The target is a TfoX N-terminal domain-containing protein from Helicobacter.

Target sequence: MATSKEYKDYVLEQLQECAAGLSEGSNGRLESYTFSARKMFGEYCVYIQDSTSMQKPKALFLLCDECVFLKQYVCLDSLLEHCQKGKPYPGAKEWWIIDIDSKELLQEIITNLAPILCAKNAL

Starting binder sequence: QEEEEVDPLSHREFRRILEENGREEAMRSIVRIIFQRASSPSVLLAALEFLYEEVFDVDFEYFFNQ

Modelled complex:
């Protein structure tokens, strides 16, 4: 019914491994992203942060009932066109349900979405 | 550490408030609870941002900067 701390820790490990793998296999830019989580209304919200920036962490995933939910960002429409959808709580819009065990999918999600979520301020 | 796991609003309370109230009243009630129960400024801010952006689909940063 709720999301366990153990599942949240597993999700964070998957994301950290994904980011580390991308850095080794590409330009090394994704090593700067870190992930964290906070308990939100009985579930968890997972955040992404660019460690080289002074920006606060940005929401990435919502973990509900041990499922990983992602908002339907337009930049991911083609990647996730066939992805299953569901509602993380009553009254919510539909979100994509992400297979956290798919390293390739996570890498593509982070590659496309992290720059948008962590875009620097207009300073 | 343990403050990060203190949740100002349970899943059951959250669902009940959403089911029993109209959108604006639910929002006000949940905001009030967050201010009353959040254990730290970081928990407070994160819970409010989540509520606005994820539950009520309002740009929190835009709203906050007004």
């Amino acid at each position: 019914m709720a999301t366990s701390k153990e599942y949240k820790d597993y999700v964070l490990e998957q994301l950290q491994e994904c980011a580390a793998g991308l850095s080794e296999g590409s330009n090394g830019r994704l090593e700067s992203y870190t992930f964290s989580a906070r308990k939100m209304f009985g579930e968890y919200c997972v955040y992404i942060q660019d460690s080289t920036s002074m920006q606060k962490p940005k929401a990435l995933f919502l973990l509900c009932d041990e499922c990983v939910f992602l908002k339907q960002y337009v930049c991911l429409d083609s990647l996730l066109e066939h992805c299953q959808k569901g509602k993380p709580y009553p009254g919510a819009k539909e979100w994509w349900i992400i297979d956290i065990d798919s390293k390739e999918l996570l890498q593509e999600i982070i590659t496309n979405l992290a720059p948008i979520l962590c875009a620097k301020n207009a300073l | 550490q343990e403050e990060e796991e203190v949740d100002p609003l349970s899943h059951r309370e959250f669902r009940r408030i959403l089911e029993e109230n109209g959108r604006e009243e639910a929002m006000r009630s949940i905001v009030r609870i967050i201010f009353q129960r959040a254990s730290s400024p970081s928990v407070l801010l994160a819970a409010l941002e989540f509520l606005y952006e994820e539950v009520f689909d309002v740009d929190f940063e835009y709203f906050f900067n007004q």

All structures and effects on binding described here are computed predictions, plausible but not measured.

The first variant, F60M/E61R, takes the starting binder as its template. Binder Phe60 has no consistent partner, while Glu61 forms a salt bridge with target Lys56. The swaps leave the predicted hold on the target looser, and the template is retained. The variant cannot be placed reliably on the target. Repulsion between the new arginine and Lys56 may contribute, although neither swap is tested alone.

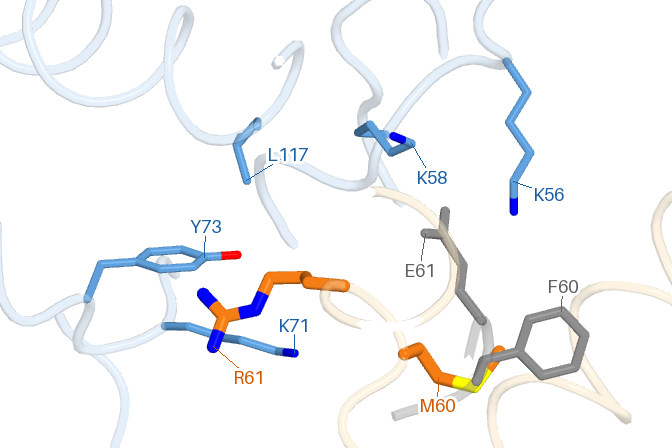
F60M/E61R overlaid on the earlier pose, with old side chains in gray, new ones in orange and target residues, including Lys56, Lys58 and Lys71, in blue. These views use one predicted model apiece and draw its polar contacts as dashes; the description keeps to bonds found in a majority of the models.

In H11S/A47H, binder His11 originally shares a backbone hydrogen bond with target Phe41 and rests against Gly42 and Glu43, while binder Ala47 grazes target Met40 and Phe41. The variant is predicted to be a far stronger binder and becomes the template. Ser11 keeps the backbone bond and adds a hydrogen bond to Glu43, and His47 settles against Met40 and Phe41. Binder Arg15 and Glu4 gain salt bridges to target Glu43 and Lys39, respectively. Better polar pairing, fuller packing or both could account for the gain.

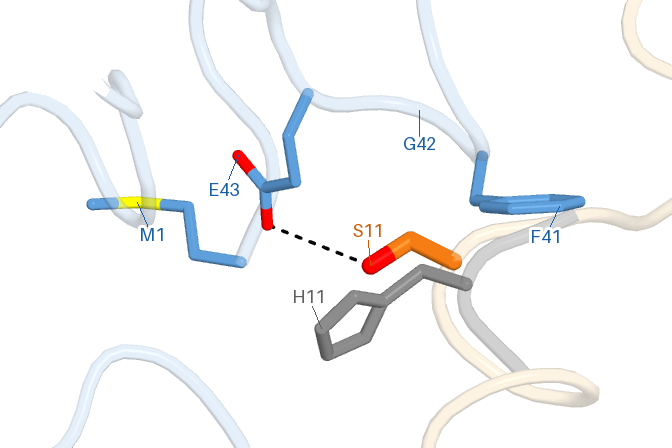
H11S beside target Met1, Phe41, Gly42 and Glu43.

R15I/E19Y/S42Y/E53W replaces four polar binder residues. Arg15 contacts target Glu43, Pro88 and Pro90, Glu19 touches target Pro90, Ser42 hydrogen-bonds to target Arg38, and the Glu53 backbone bonds to target Lys71. Following these swaps, predicted binding is greatly reduced, and none is kept. No dependable pose emerges, so lost polar pairing and added bulk are only possible causes.

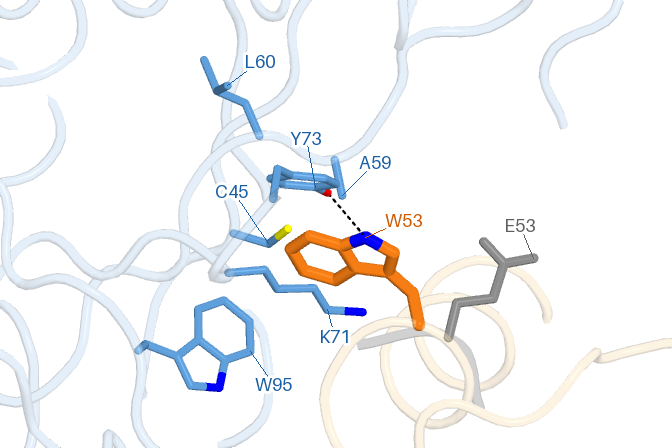
E53W with target Ala59, Lys71, Tyr73 and Trp95.

E2L/L45E alters binder Glu2 in the N-terminal loop and Leu45 in helix 3, neither in regular contact with the target. Predicted engagement remains about steady, and the template stands. The new side chains find no partners either. Binder Glu4 loses its salt bridge to target Lys39, which suggests that this pair is dispensable.

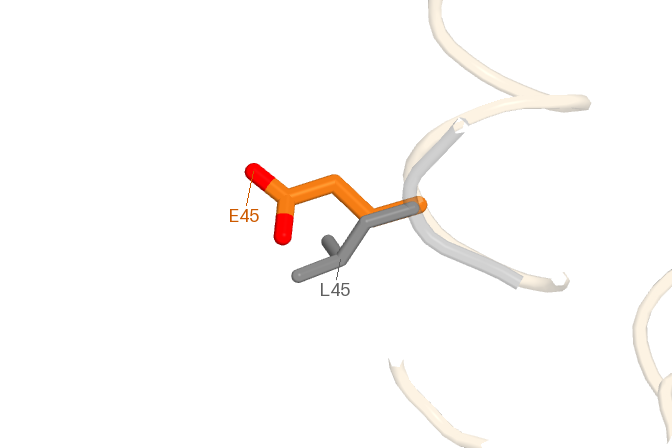
L45E, with no target residue near enough to show.

H47E/F50I changes two residues of binder helix 3. Both His47 and Phe50 lie against target Met40 and Phe41, and Phe50 also reaches target Cys45 and Leu62. The swaps leave the modelled hold looser than the template's and are dropped. Glu47 now touches target Lys39 and Met40, and Ile50 only target Tyr47. Removing both rings from Phe41 probably weakens the nonpolar centre of the interface.

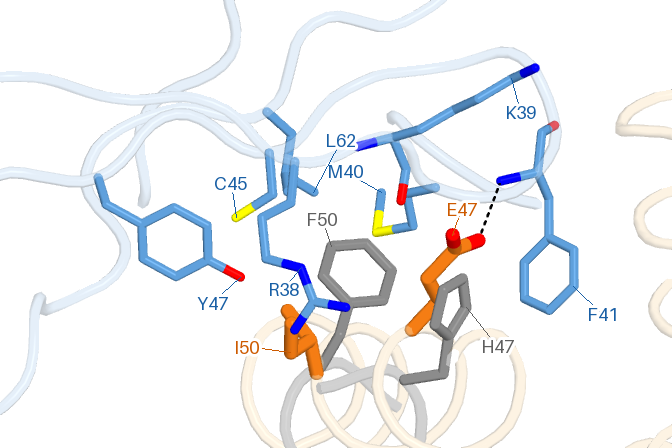
H47E/F50I among target Lys39, Met40, Phe41, Cys45, Tyr47 and Leu62.

F14V/V43Y/F50W/V55R involves binder Phe14, which touches target Phe41; Val43, which skims target Arg38; Phe50, seated in the same nonpolar patch; and Val55, which contacts target Tyr89. The variant is predicted to be a far weaker binder than the template and is set aside. Its placement is uncertain, but resizing two aromatic residues and adding charge beside Tyr89 could disrupt close packing.

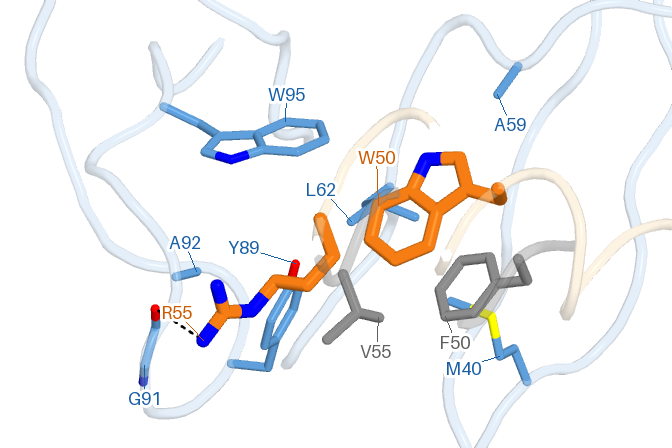
F50W/V55R with target Met40, Leu62, Tyr89 and Trp95.

In L9M/Q36R/H47Y/E54F, binder Leu9 starts against target Phe41, Gln36 is unengaged, and His47 covers target Met40 and Phe41. Binder Glu54 touches target Ala59, forms a salt bridge with Lys71 and bonds through its backbone to Tyr89. After the swaps, computed binding is reduced, so the template is unchanged. Phe54 spreads across a pocket that includes target Cys45, Leu62 and Trp95 but loses both polar links, and Tyr47 misses Phe41. The extra nonpolar contact apparently fails to offset the losses.

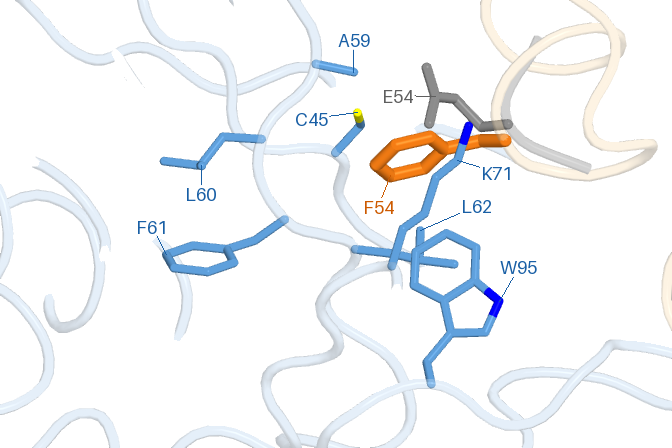
E54F with target Cys45, Ala59, Phe61, Leu62, Lys71 and Trp95.

P8V/L9M/V43Q/E54H again changes binder Leu9, on target Phe41, and Glu54, paired with target Lys71, along with the unengaged Pro8 and with Val43 at the edge of target Arg38. Engagement is predicted to intensify, and all four swaps enter the template. His54 hydrogen-bonds to Lys71, preserves the contacts with target Ala59 and Tyr89, and reaches Trp95. Met9 stays on Phe41 and adds a backbone bond to target Gly42, while Val8 and Gln43 make only marginal contact. A ring that can also hydrogen-bond may suit position 54, though its share is not isolated.

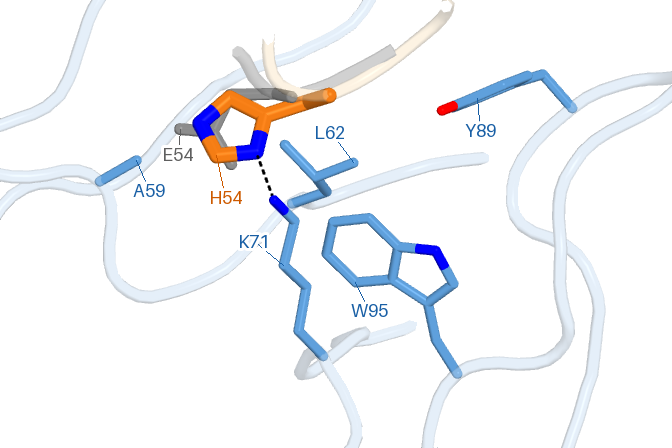
E54H with target Ala59, Lys71, Tyr89 and Trp95.

D7E/R15Y replaces binder Asp7, which touches target Lys39 and bonds to the Gly42 backbone, and binder Arg15, which forms a salt bridge with target Glu43 and contacts Pro88 and Pro90. The pair leaves the predicted hold looser and is not carried forward. Glu7 gains a salt bridge to Lys39 but gives up Gly42. Tyr15 adds contact with target Tyr89 but offers Glu43 only an uncharged hydrogen bond. Either trade could be responsible.

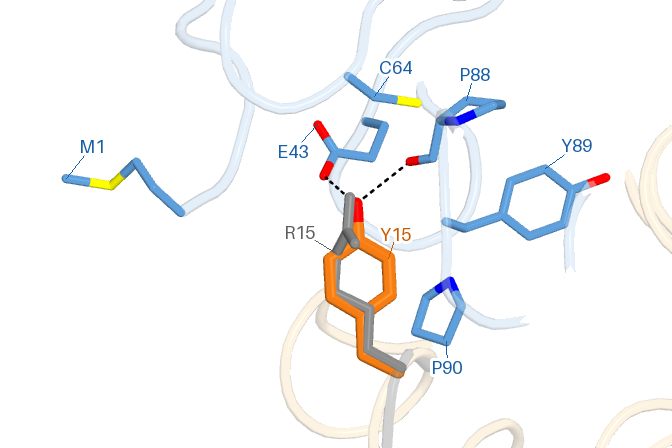
R15Y with target Glu43, Pro88, Tyr89 and Pro90.

E19R reverses the charge of binder Glu19, which rests on target Pro90 from helix 1. The variant is a stronger binder by prediction and becomes the template. Arg19 only brushes Pro90, so direct contacts do not explain the gain.

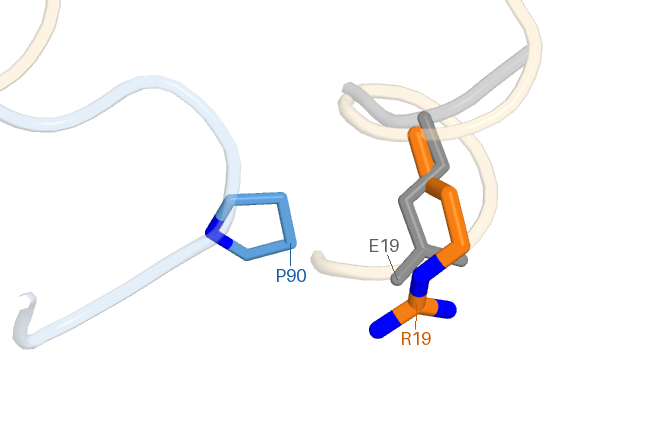
E19R beside target Pro90.

D7F puts an aromatic ring in place of binder Asp7, the loop residue contacting target Lys39 and the Gly42 backbone. Following the swap, modelled binding is sharply reduced, and aspartate stays. Phe7 scarcely reaches Lys39, and binder Glu4 loses target Lys8 and Tyr44. A short hydrogen-bond acceptor probably anchors this loop, a role that phenylalanine cannot fill.

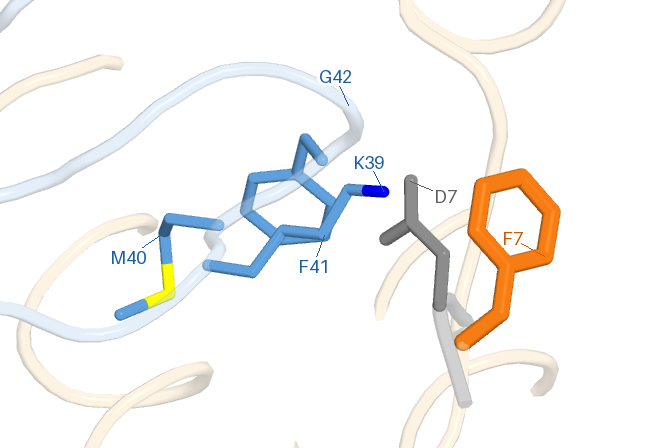
D7F with target Lys39, Met40, Phe41 and Gly42.

E4D/S11T/R19V/Q43W changes binder Glu4, which contacts target Lys5, Lys8 and Tyr44, and binder Ser11, which contacts target Gly42 and Glu43. Binder Arg19 and Gln43 lightly touch target Pro90 and Arg38, respectively. Engagement is expected to remain roughly steady, and the template is kept. Asp4 shifts to target Arg38 and Lys39, Thr11 bonds to the target Phe41 backbone, Val19 leans on Pro90, and Trp43 stays peripheral. These contacts may balance the losses, which include the salt bridge from binder Arg15 to target Glu43.

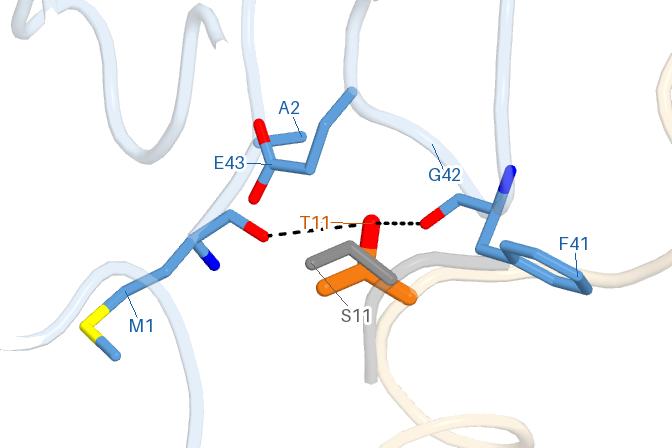
S11T with target Phe41, Gly42 and Glu43.

E2L alone makes the unengaged binder Glu2 nonpolar. It leaves the predicted hold about as it was and is not adopted. Leu2 also makes no lasting contact, consistent with a position outside the interface.

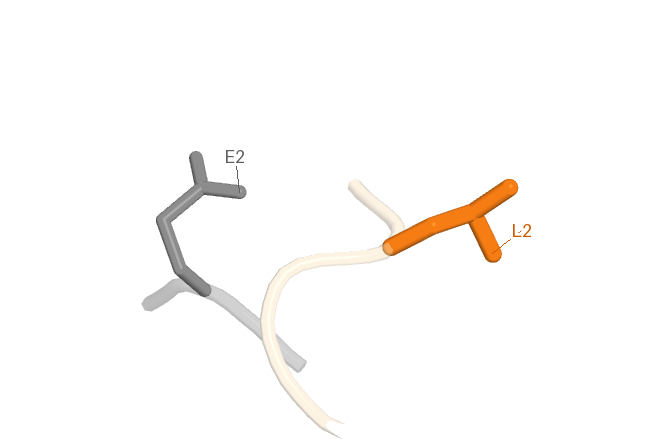
E2L, with the earlier binder overlaid on the new pose and no target residue within drawing range.

S11N replaces binder Ser11, which sits against target Gly42 and hydrogen-bonds to Glu43. The variant is predicted to be a weaker binder, so serine remains. Asn11 still bonds to Glu43 and also contacts target Ala2 and the Phe41 backbone, but binder Glu4 loses target Lys5, Lys8 and Tyr44. Accommodating the larger amide may displace the neighbouring binder loop.

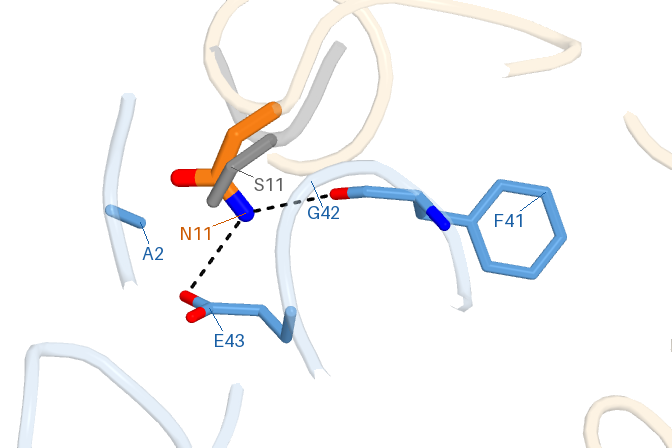
S11N with target Ala2, Phe41, Gly42 and Glu43.

E4D/H47Y/H54F/V58K alters binder Glu4, paired with target Lys8 and Tyr44; His47, on target Met40 and Phe41; His54, hydrogen-bonded to target Lys71; and the unengaged Val58. With these swaps, computed binding is reduced, and the template stands. Asp4 detaches, Tyr47 keeps both neighbours, and Lys58 finds no partner. Phe54 contacts target Cys45 and Trp95, but its ring cannot replace the hydrogen bond to Lys71. Lost polar links at positions 4 and 54 are plausible causes.

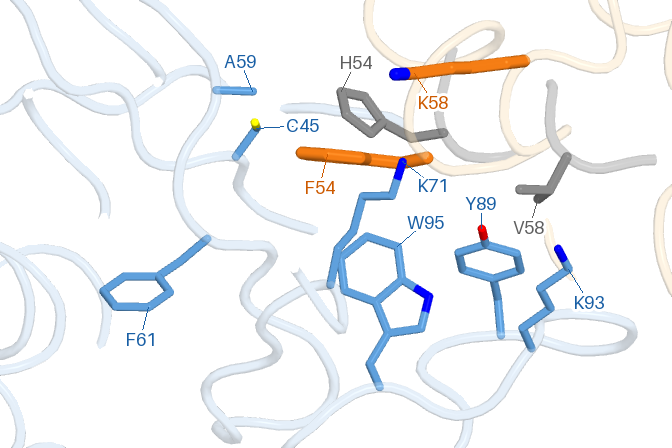
H54F/V58K with target Cys45, Lys71, Tyr89, Lys93 and Trp95.

In I30L/S42E, binder Ile30 originally presses on target Phe41 from helix 2, and binder Ser42 hydrogen-bonds to target Arg38. Predicted engagement fades, and both swaps are discarded. Leu30 hardly meets Phe41, and Glu42 forms no stable pair with Arg38 despite their opposite charges. Side-chain shape and reach may matter at both sites.

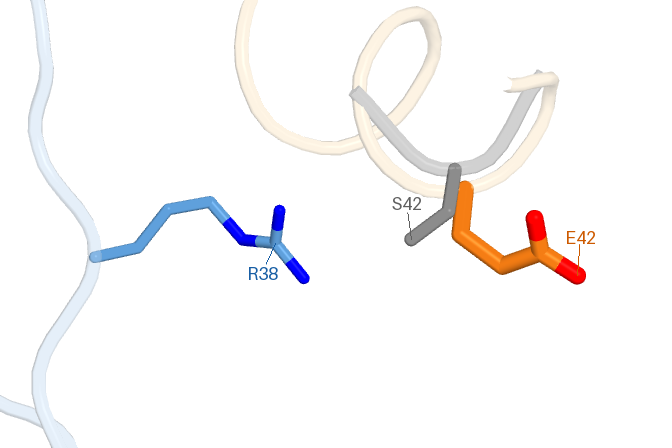
S42E near target Arg38.

Q1N/I34V shortens binder Gln1, which has no regular partner, and Ile34, which lies against target Phe41. The swaps leave the modelled hold tighter and join the template. Asn1 remains free and Val34 keeps its contact. Binder Leu51 now reaches Phe41, binder Asp7 bonds to the Phe41 backbone, and the binder Glu53 backbone bonds to target Lys71. The smaller valine may let Phe41 seat more closely, although Q1N cannot be excluded as a contributor.

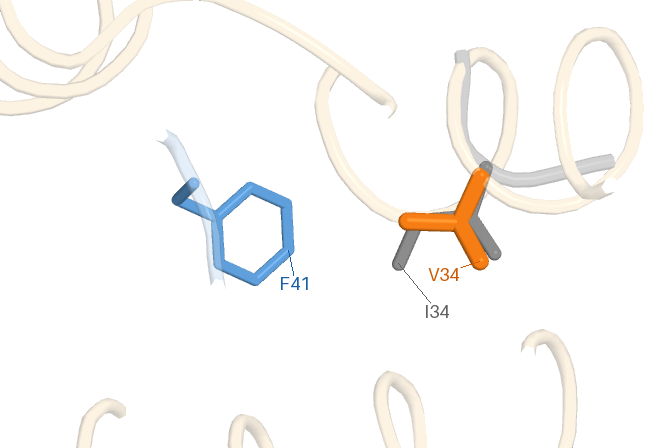
I34V beside target Phe41.

H47K exchanges the ring of binder His47, on target Met40 and Phe41, for a flexible, charged chain. The variant is predicted to be a weaker binder than the template and is not kept. Lys47 retains both contacts and bonds to the target Lys39 backbone, but binder Met9 loses its backbone bond to target Gly42. A compact, largely neutral ring may better suit a nonpolar patch bordered by basic residues.

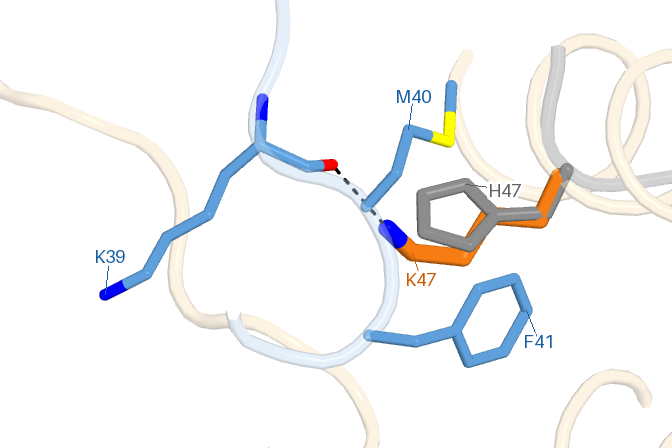
H47K with target Lys39, Met40 and Phe41.

The best design overall carries Q1N/P8V/L9M/H11S/E19R/I34V/V43Q/A47H/E54H. It is predicted to bind far better than the starting binder, with a confidently modelled interface.

Final sequence: NEEEEVDVMSSREFRRILRENGREEAMRSIVRIVFQRASSPSQLLAHLEFLYEHVFDVDFEYFFNQ

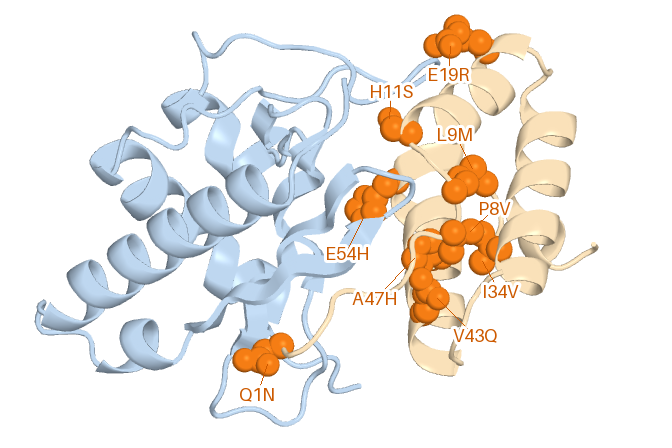
The final complex, with the target in pale blue, the binder in pale orange and side chains that differ from the start as orange spheres.

The predictions favor a binder that encloses target Phe41 in closely fitted, mostly nonpolar side chains, here Met9, Phe14, Ile30, Val34, His47, Phe50 and Leu51. Beside this core they favor short polar groups: binder Asp7 for the target backbone at Phe41 and Gly42, binder Ser11 for target Glu43, and binder Ser42 for target Arg38. Histidine appears to suit binder position 47, over target Met40, and position 54, where it combines packing with a hydrogen bond to target Lys71. At the rim, binder Arg15 pairs with target Glu43, binder Val55 meets target Tyr89, and arginine is preferred to glutamate at binder position 19.

Single swaps argue against phenylalanine at binder position 7, asparagine at 11 and lysine at 47. Combined swaps argue less directly against replacing Phe50 or Arg15, enlarging Ser42, or using tyrosine at 47 and phenylalanine at 54. Binder positions 2 and 45 tolerate the changes tried. Extra contacts at one site do not reliably improve predicted binding when hydrogen bonds elsewhere are lost.